Student: The target is the 5'-deoxynucleotidase VV1113: MQESHFFAHLARMKLIQRWPLMRSVSSENVSEHSLQVAFVAHALALIKNKKFGGHINAERVAVLAMYHDSSEVLTGDLPTPVKYYNPEIAKEYKKIEAAAEQKLLSMLPEEFQEDFRPFVISQQTSEEEAQIVKQADSICAYLKCLEELSAGNHEFALAKKRLDITLAERKTPEMDYFLNTFAPSFELSLDEIS

The starting minibinder is: MSREYRILLEVFDAMFDYAARYFGRLSSRLYDLVRDYAERQRARLRAAYEAGLSDEELFEVADRILKEFGFGDSQLAEFDAMVARLRR

Structure prediction before any mutation:
Amino acid sequence: MQESHFFAHLARMKLIQRWPLMRSVSSENVSEHSLQVAFVAHALALIKNKKFGGHINAERVAVLAMYHDSSEVLTGDLPTPVKYYNPEIAKEYKKIEAAAEQKLLSMLPEEFQEDFRPFVISQQTSEEEAQIVKQADSICAYLKCLEELSAGNHEFALAKKRLDITLAERKTPEMDYFLNTFAPSFELSLDEIS
Amino acid sequence: MSREYRILLEVFDAMFDYAARYFGRLSSRLYDLVRDYAERQRARLRAAYEAGLSDEELFEVADRILKEFGFGDSQLAEFDAMVARLRR
């Protein structure tokens, strides 16, 4: 019987610090971020389906979000090189990223690899599903800004302004619904939401 | 050098030093490529400063450079916060 190191590697997501150049009141690691993105992506898919005529597999999108940064256990939390402006860096990075994703996938017992492939190999995500995960990622960054500002950390004020613009550029009815319904609570204390 | 340009340059260098170190963990070739790219972009920011661009225009040049490299929303927000902190 052969052991697998897949989940030991995946568990190292909690060792990768997000927002490393900012002073945060509360630290955030990649594992926590991925779970929050999964929560929001699931909600966006459900809202789209129930209210705006969508046909998204909401559970699948939540799992896509859980794994969307998993290769970072091997590569770290890096900028994504823009091919047009830095083709040499983008080409070299893409080879390494693909190798990291495949290495992580290959750690699984062979009988499960095809089940995990859609979630670990980023190139297999549909545009529609990838868009929802990307929206959820931006929303989570915005919600982090609200939490830090609510805790008195004014360092996040300009970050929130940038994310306001980003959210406006990616606006969809389901995003608007989510933000209008759930985001205001992030500006409140625990007593105020109890 | 103007105060705004010094601040932008300090944060710009921190962002690319961060990127070079992390890409360098993946390969020494990536380290060299990112470092060389950053030096070319640093010269671009200096050229804008020497051309007499305003503080707001210089910030926009730095922001565009970071976006062109591929820094995401959270990393660009970090750039904003660091600039704001140094302005105080």

All structures and binding effects here are computed, not measured.

How does the binder substitution Phe79Tyr affect binding?

Tutor: Predicted binding is essentially unaltered, so the starting design remains the current lead. Phe79, on binder helix 4, only grazes the target's Arg162, and tyrosine finds no lasting partner there for its added hydroxyl.

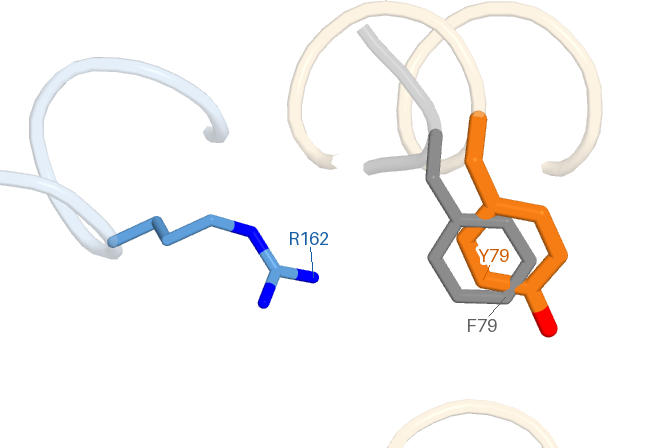
Phe79Tyr beside target Arg162, with the old side chain gray, the new one orange and target residues blue. The close-ups each come from a single predicted structure, whose polar contacts are dashed; the description keeps to bonds found in a majority of the models.

Student: Does binding drop with Ala77Val?

Tutor: No, it is predicted to climb, and this variant becomes the current lead. Alanine on helix 4 touches only the target's Ala159, while valine also reaches Trp19, Cys145, Phe156 and Leu163. Its two extra methyl groups probably fill a hydrophobic pocket that alanine leaves partly empty.

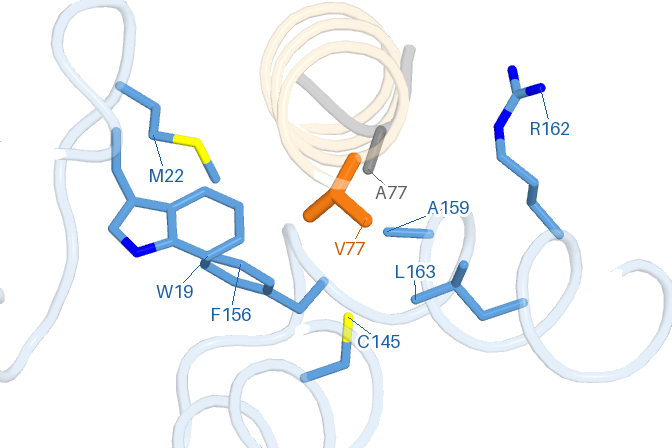
Ala77Val among target Trp19, Cys145, Phe156, Ala159 and Leu163.

Student: Is Leu26Ile likely to make the binder stickier?

Tutor: No, it is predicted to be less sticky, so leucine stays. From helix 1, leucine rests against target Thr75, Leu78 and Ile96, and isoleucine keeps only Ile96. Branching nearer the backbone seems to fit this patch poorly. Binder Tyr18 also loses its hydrogen bond to the backbone of target Asp77.

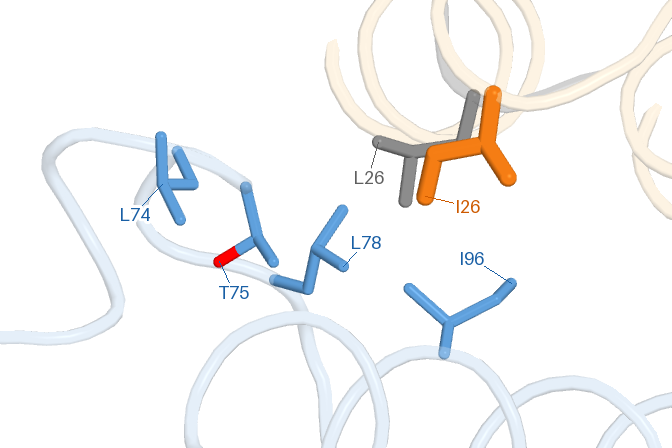
Leu26Ile with target Thr75, Leu78 and Ile96.

Student: What happens to predicted affinity with Leu26Phe?

Tutor: It holds steady, and the lead keeps leucine. Phenylalanine reaches the same three target residues, suggesting that reach matters more here than a particular side chain. Elsewhere, target Ile89 loses contact with binder Leu30, Val34 and Tyr37 but meets binder Phe23.

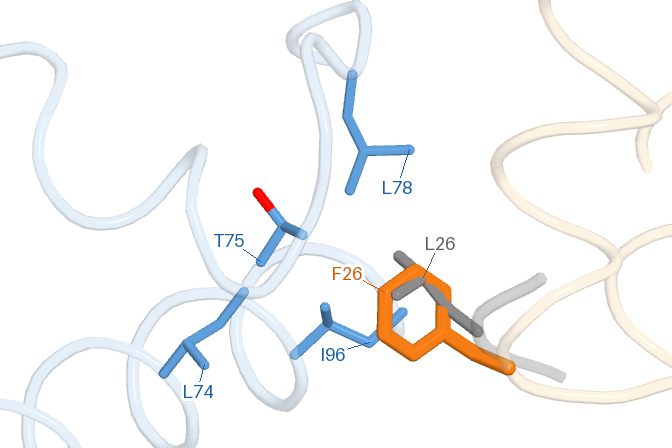
Leu26Phe with target Thr75, Leu78 and Ile96.

Student: How would you characterise the effect of Phe59Leu?

Tutor: Predicted binding suffers, so phenylalanine stays. Its ring extends from helix 3 to lie against the target's Leu158, which the smaller leucine hardly reaches. Being hydrophobic is apparently not enough without the size to span the gap.

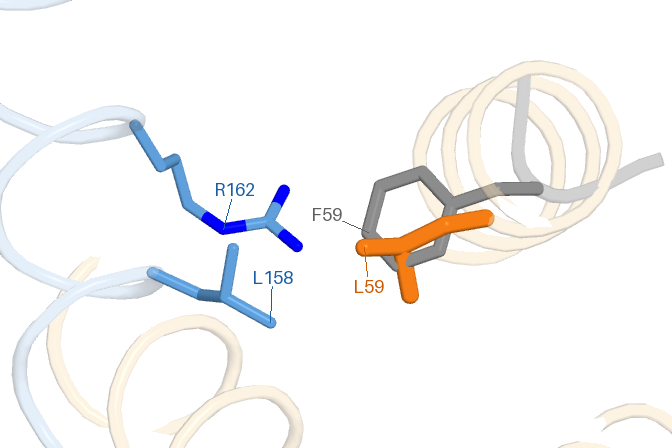
Phe59Leu near target Leu158 and Arg162.

Student: Does the Ala81Val variant lose binding?

Tutor: No, computed binding climbs, and Val81 joins Val77 in the current lead. It keeps alanine's contacts with target Met22 and Glu155 and adds Phe156. Sitting one helical turn from binder Val77, it plausibly extends the same hydrophobic cluster.

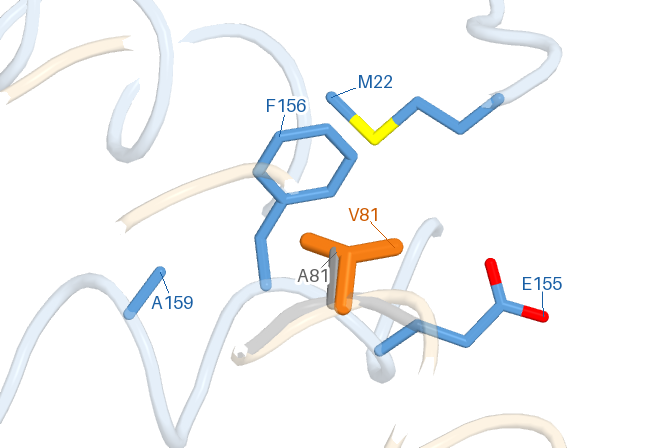
Ala81Val with target Met22, Glu155 and Phe156.

Student: Would Ser74Met make the binder stickier?

Tutor: No, the prediction is less sticky, and serine is retained. Serine on helix 4 touches target Trp19, and methionine adds Arg18. However, binder Tyr18 loses target Pro20 and Leu21, and binder Met15 also loses Leu21. The longer side chain may gain its contact at the expense of packing nearby.

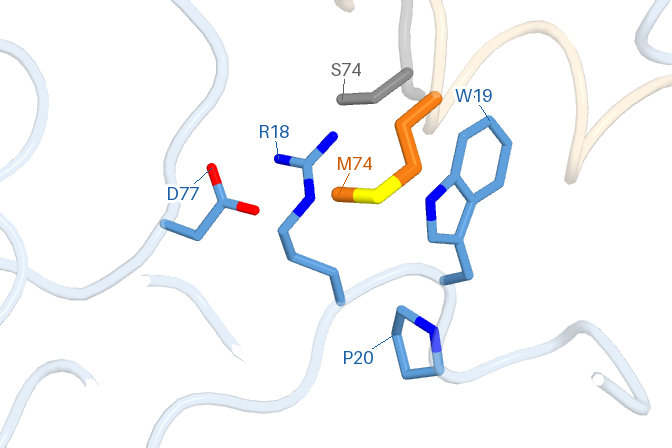
Ser74Met beside target Arg18, Trp19 and Pro20.

Student: How does predicted affinity change with Phe23Tyr and Val77Ala together?

Tutor: It falls sharply, and neither is kept. On helix 1, tyrosine preserves phenylalanine's contacts with target Leu78, Pro81 and Tyr93, but hydrogen-bonds to the backbone of Pro79 instead of packing against that residue. Binder Ala77 gives up target Trp19, Cys145, Phe156 and Leu163. The earlier Ala77Val result suggests that emptying this pocket contributes, though the tyrosine's share is unknown.

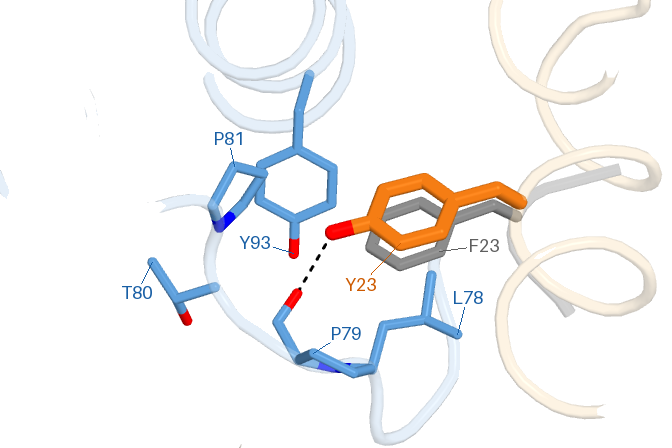
Phe23Tyr among target Leu78, Pro79, Pro81 and Tyr93.

Student: What does Asp80Met do to binding?

Tutor: Modelled binding is about the same, so aspartate stays. Both side chains lie against target Leu158, Ala159 and Arg162 from helix 4, but methionine cannot form aspartate's salt bridge to Arg162. That bridge seems dispensable here, although new contacts elsewhere may compensate.

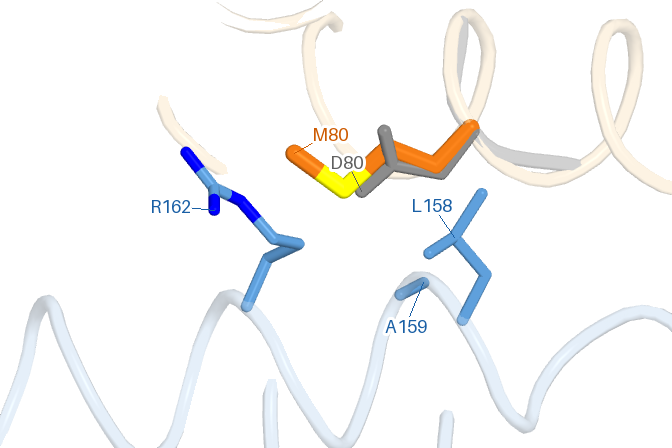
Asp80Met with target Leu158, Ala159 and Arg162.

Student: Does binding drop with Arg85Lys?

Tutor: No, it is predicted to hold steady, and the lead is unchanged. Near the end of helix 4, arginine forms a salt bridge with target Glu155 and a hydrogen bond to the backbone of target Arg23. Lysine merely rests against Glu155, so neither polar link appears essential.

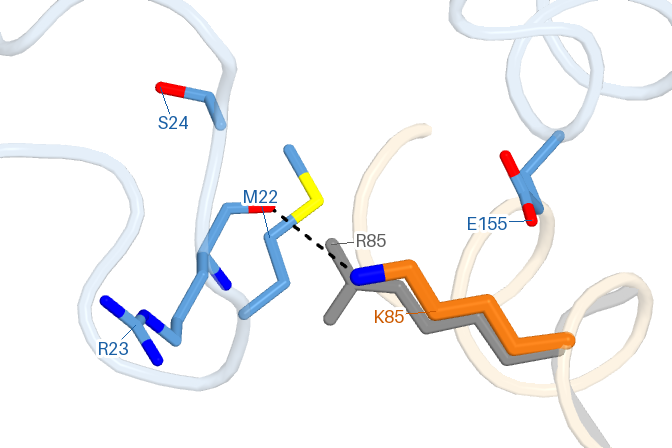
Arg85Lys near target Arg23 and Glu155.

Student: Is Glu78Met with Arg85Tyr likely to be stickier?

Tutor: No, it is expected to be far less sticky, and both are set aside. Methionine on helix 4 still touches target Trp19, Leu21 and Met22 and adds Pro20, but loses glutamate's hydrogen bond to the Leu21 backbone. Tyrosine loses the same polar links as lysine did, plus the positive charge. That casts suspicion on Glu78Met, but neither substitution is isolated.

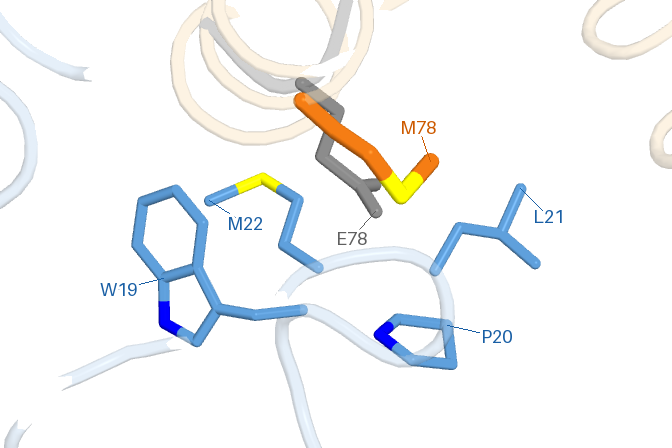
Glu78Met with target Trp19, Pro20, Leu21 and Met22.

Student: Describe the change in predicted affinity from Ser27Arg.

Tutor: It falls, so serine stays. This binder loop residue only brushes target Glu92 and Ile96. Arginine settles against Ile96 without forming a salt bridge to Glu92, while binder Leu30 loses Ile96 and binder Leu26 loses target Tyr93. It may be crowding its neighbours.

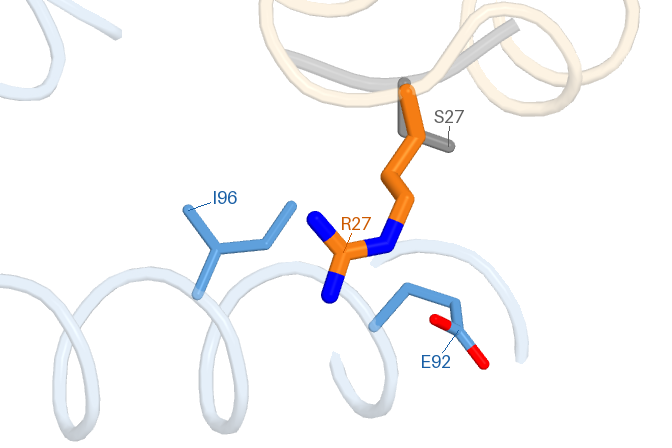
Ser27Arg beside target Glu92 and Ile96.

Student: What is the effect of Arg29Val?

Tutor: Predicted binding suffers greatly, and arginine is retained. From helix 2 it forms a salt bridge with target Glu92, whereas valine touches that residue without balancing its charge. A backbone hydrogen bond between binder Glu68 and target Asn86 also disappears. Lost charge pairing is a likely cause, perhaps compounded by valine's low preference for helices.

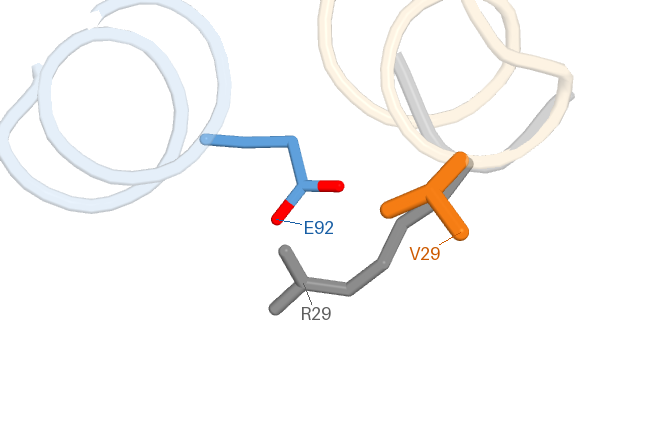
Arg29Val beside target Glu92.

Student: Take Phe59Tyr together with Asp63Ser: does binding drop?

Tutor: No, predicted binding climbs, and both enter the current lead. Tyrosine keeps the contact with target Leu158 and adds a hydrogen bond to target Arg162. One turn along helix 3, serine replaces aspartate's salt bridge to that arginine with a hydrogen bond. The two hydroxyls may suit Arg162 well, but the credit belongs to the pair.

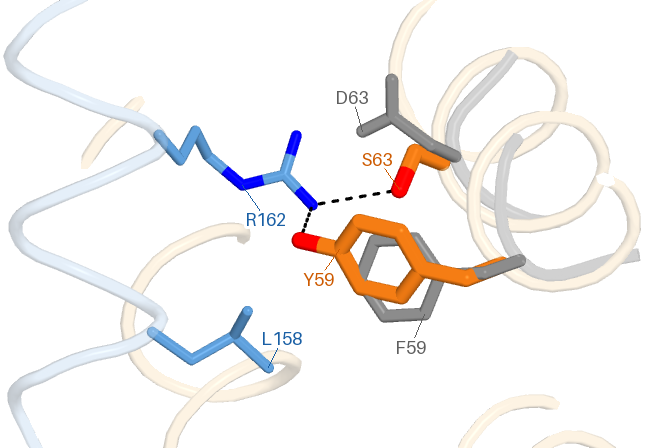
Phe59Tyr and Asp63Ser with target Leu158 and Arg162.

Student: Are Leu30Val and Gly70Leu together likely to make it stickier?

Tutor: No, the variant is predicted to be much less sticky, so neither carries forward. On helix 2, the shorter valine keeps target Glu92 but loses Ile89. In the binder loop, Leu70 touches target Pro81, Val82, Lys83 and Tyr84, but glycine's backbone hydrogen bond to target Thr80 is gone. Glycine may allow a close approach that leucine prevents, though either substitution could be responsible.

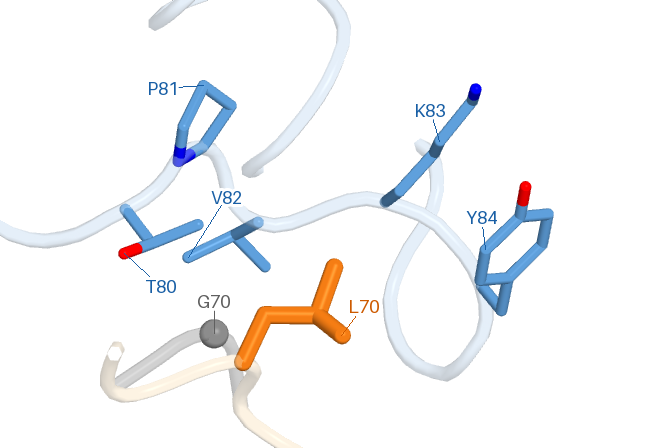
Gly70Leu with target Thr80, Pro81, Val82, Lys83 and Tyr84.

Student: Which design ranks best overall?

Tutor: The one carrying Phe59Tyr, Asp63Ser, Ala77Val and Ala81Val. Its predicted binding is far better than the starting design's, and its interface is modelled with confidence.

Its sequence is: MSREYRILLEVFDAMFDYAARYFGRLSSRLYDLVRDYAERQRARLRAAYEAGLSDEELYEVASRILKEFGFGDSQLVEFDVMVARLRR

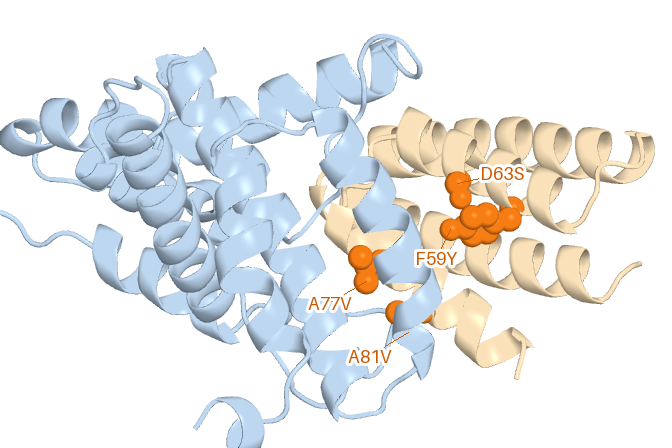
The final complex, with the target pale blue, the binder pale orange and side chains that differ from the start as orange spheres.

Student: What does this target want from a binder?

Tutor: The predictions favor compact hydrophobic side chains on helix 4: valine at binder position 77 for the pocket around target Trp19, Cys145 and Phe156, and another at 81 beside target Met22. They favor reach at binder positions 26 and 59, with leucine or phenylalanine at the first and an aromatic ring at the second. Binder Phe23 and Leu30 add hydrophobic packing, though neither is varied alone.

Among polar contacts, they favor binder Arg29 facing target Glu88 and Glu92, and binder Tyr59 with Ser63 facing target Arg162. Binder Gly70 and Glu78 hydrogen-bond to the target backbone and seem worth preserving, on the evidence of paired substitutions. Binder positions 79, 80 and 85 tolerate the single substitutions tried.

The predictions argue against isoleucine at binder position 26, valine at 29, leucine at 59, and long side chains such as arginine at 27 or methionine at 74, where a new contact comes with lost packing elsewhere.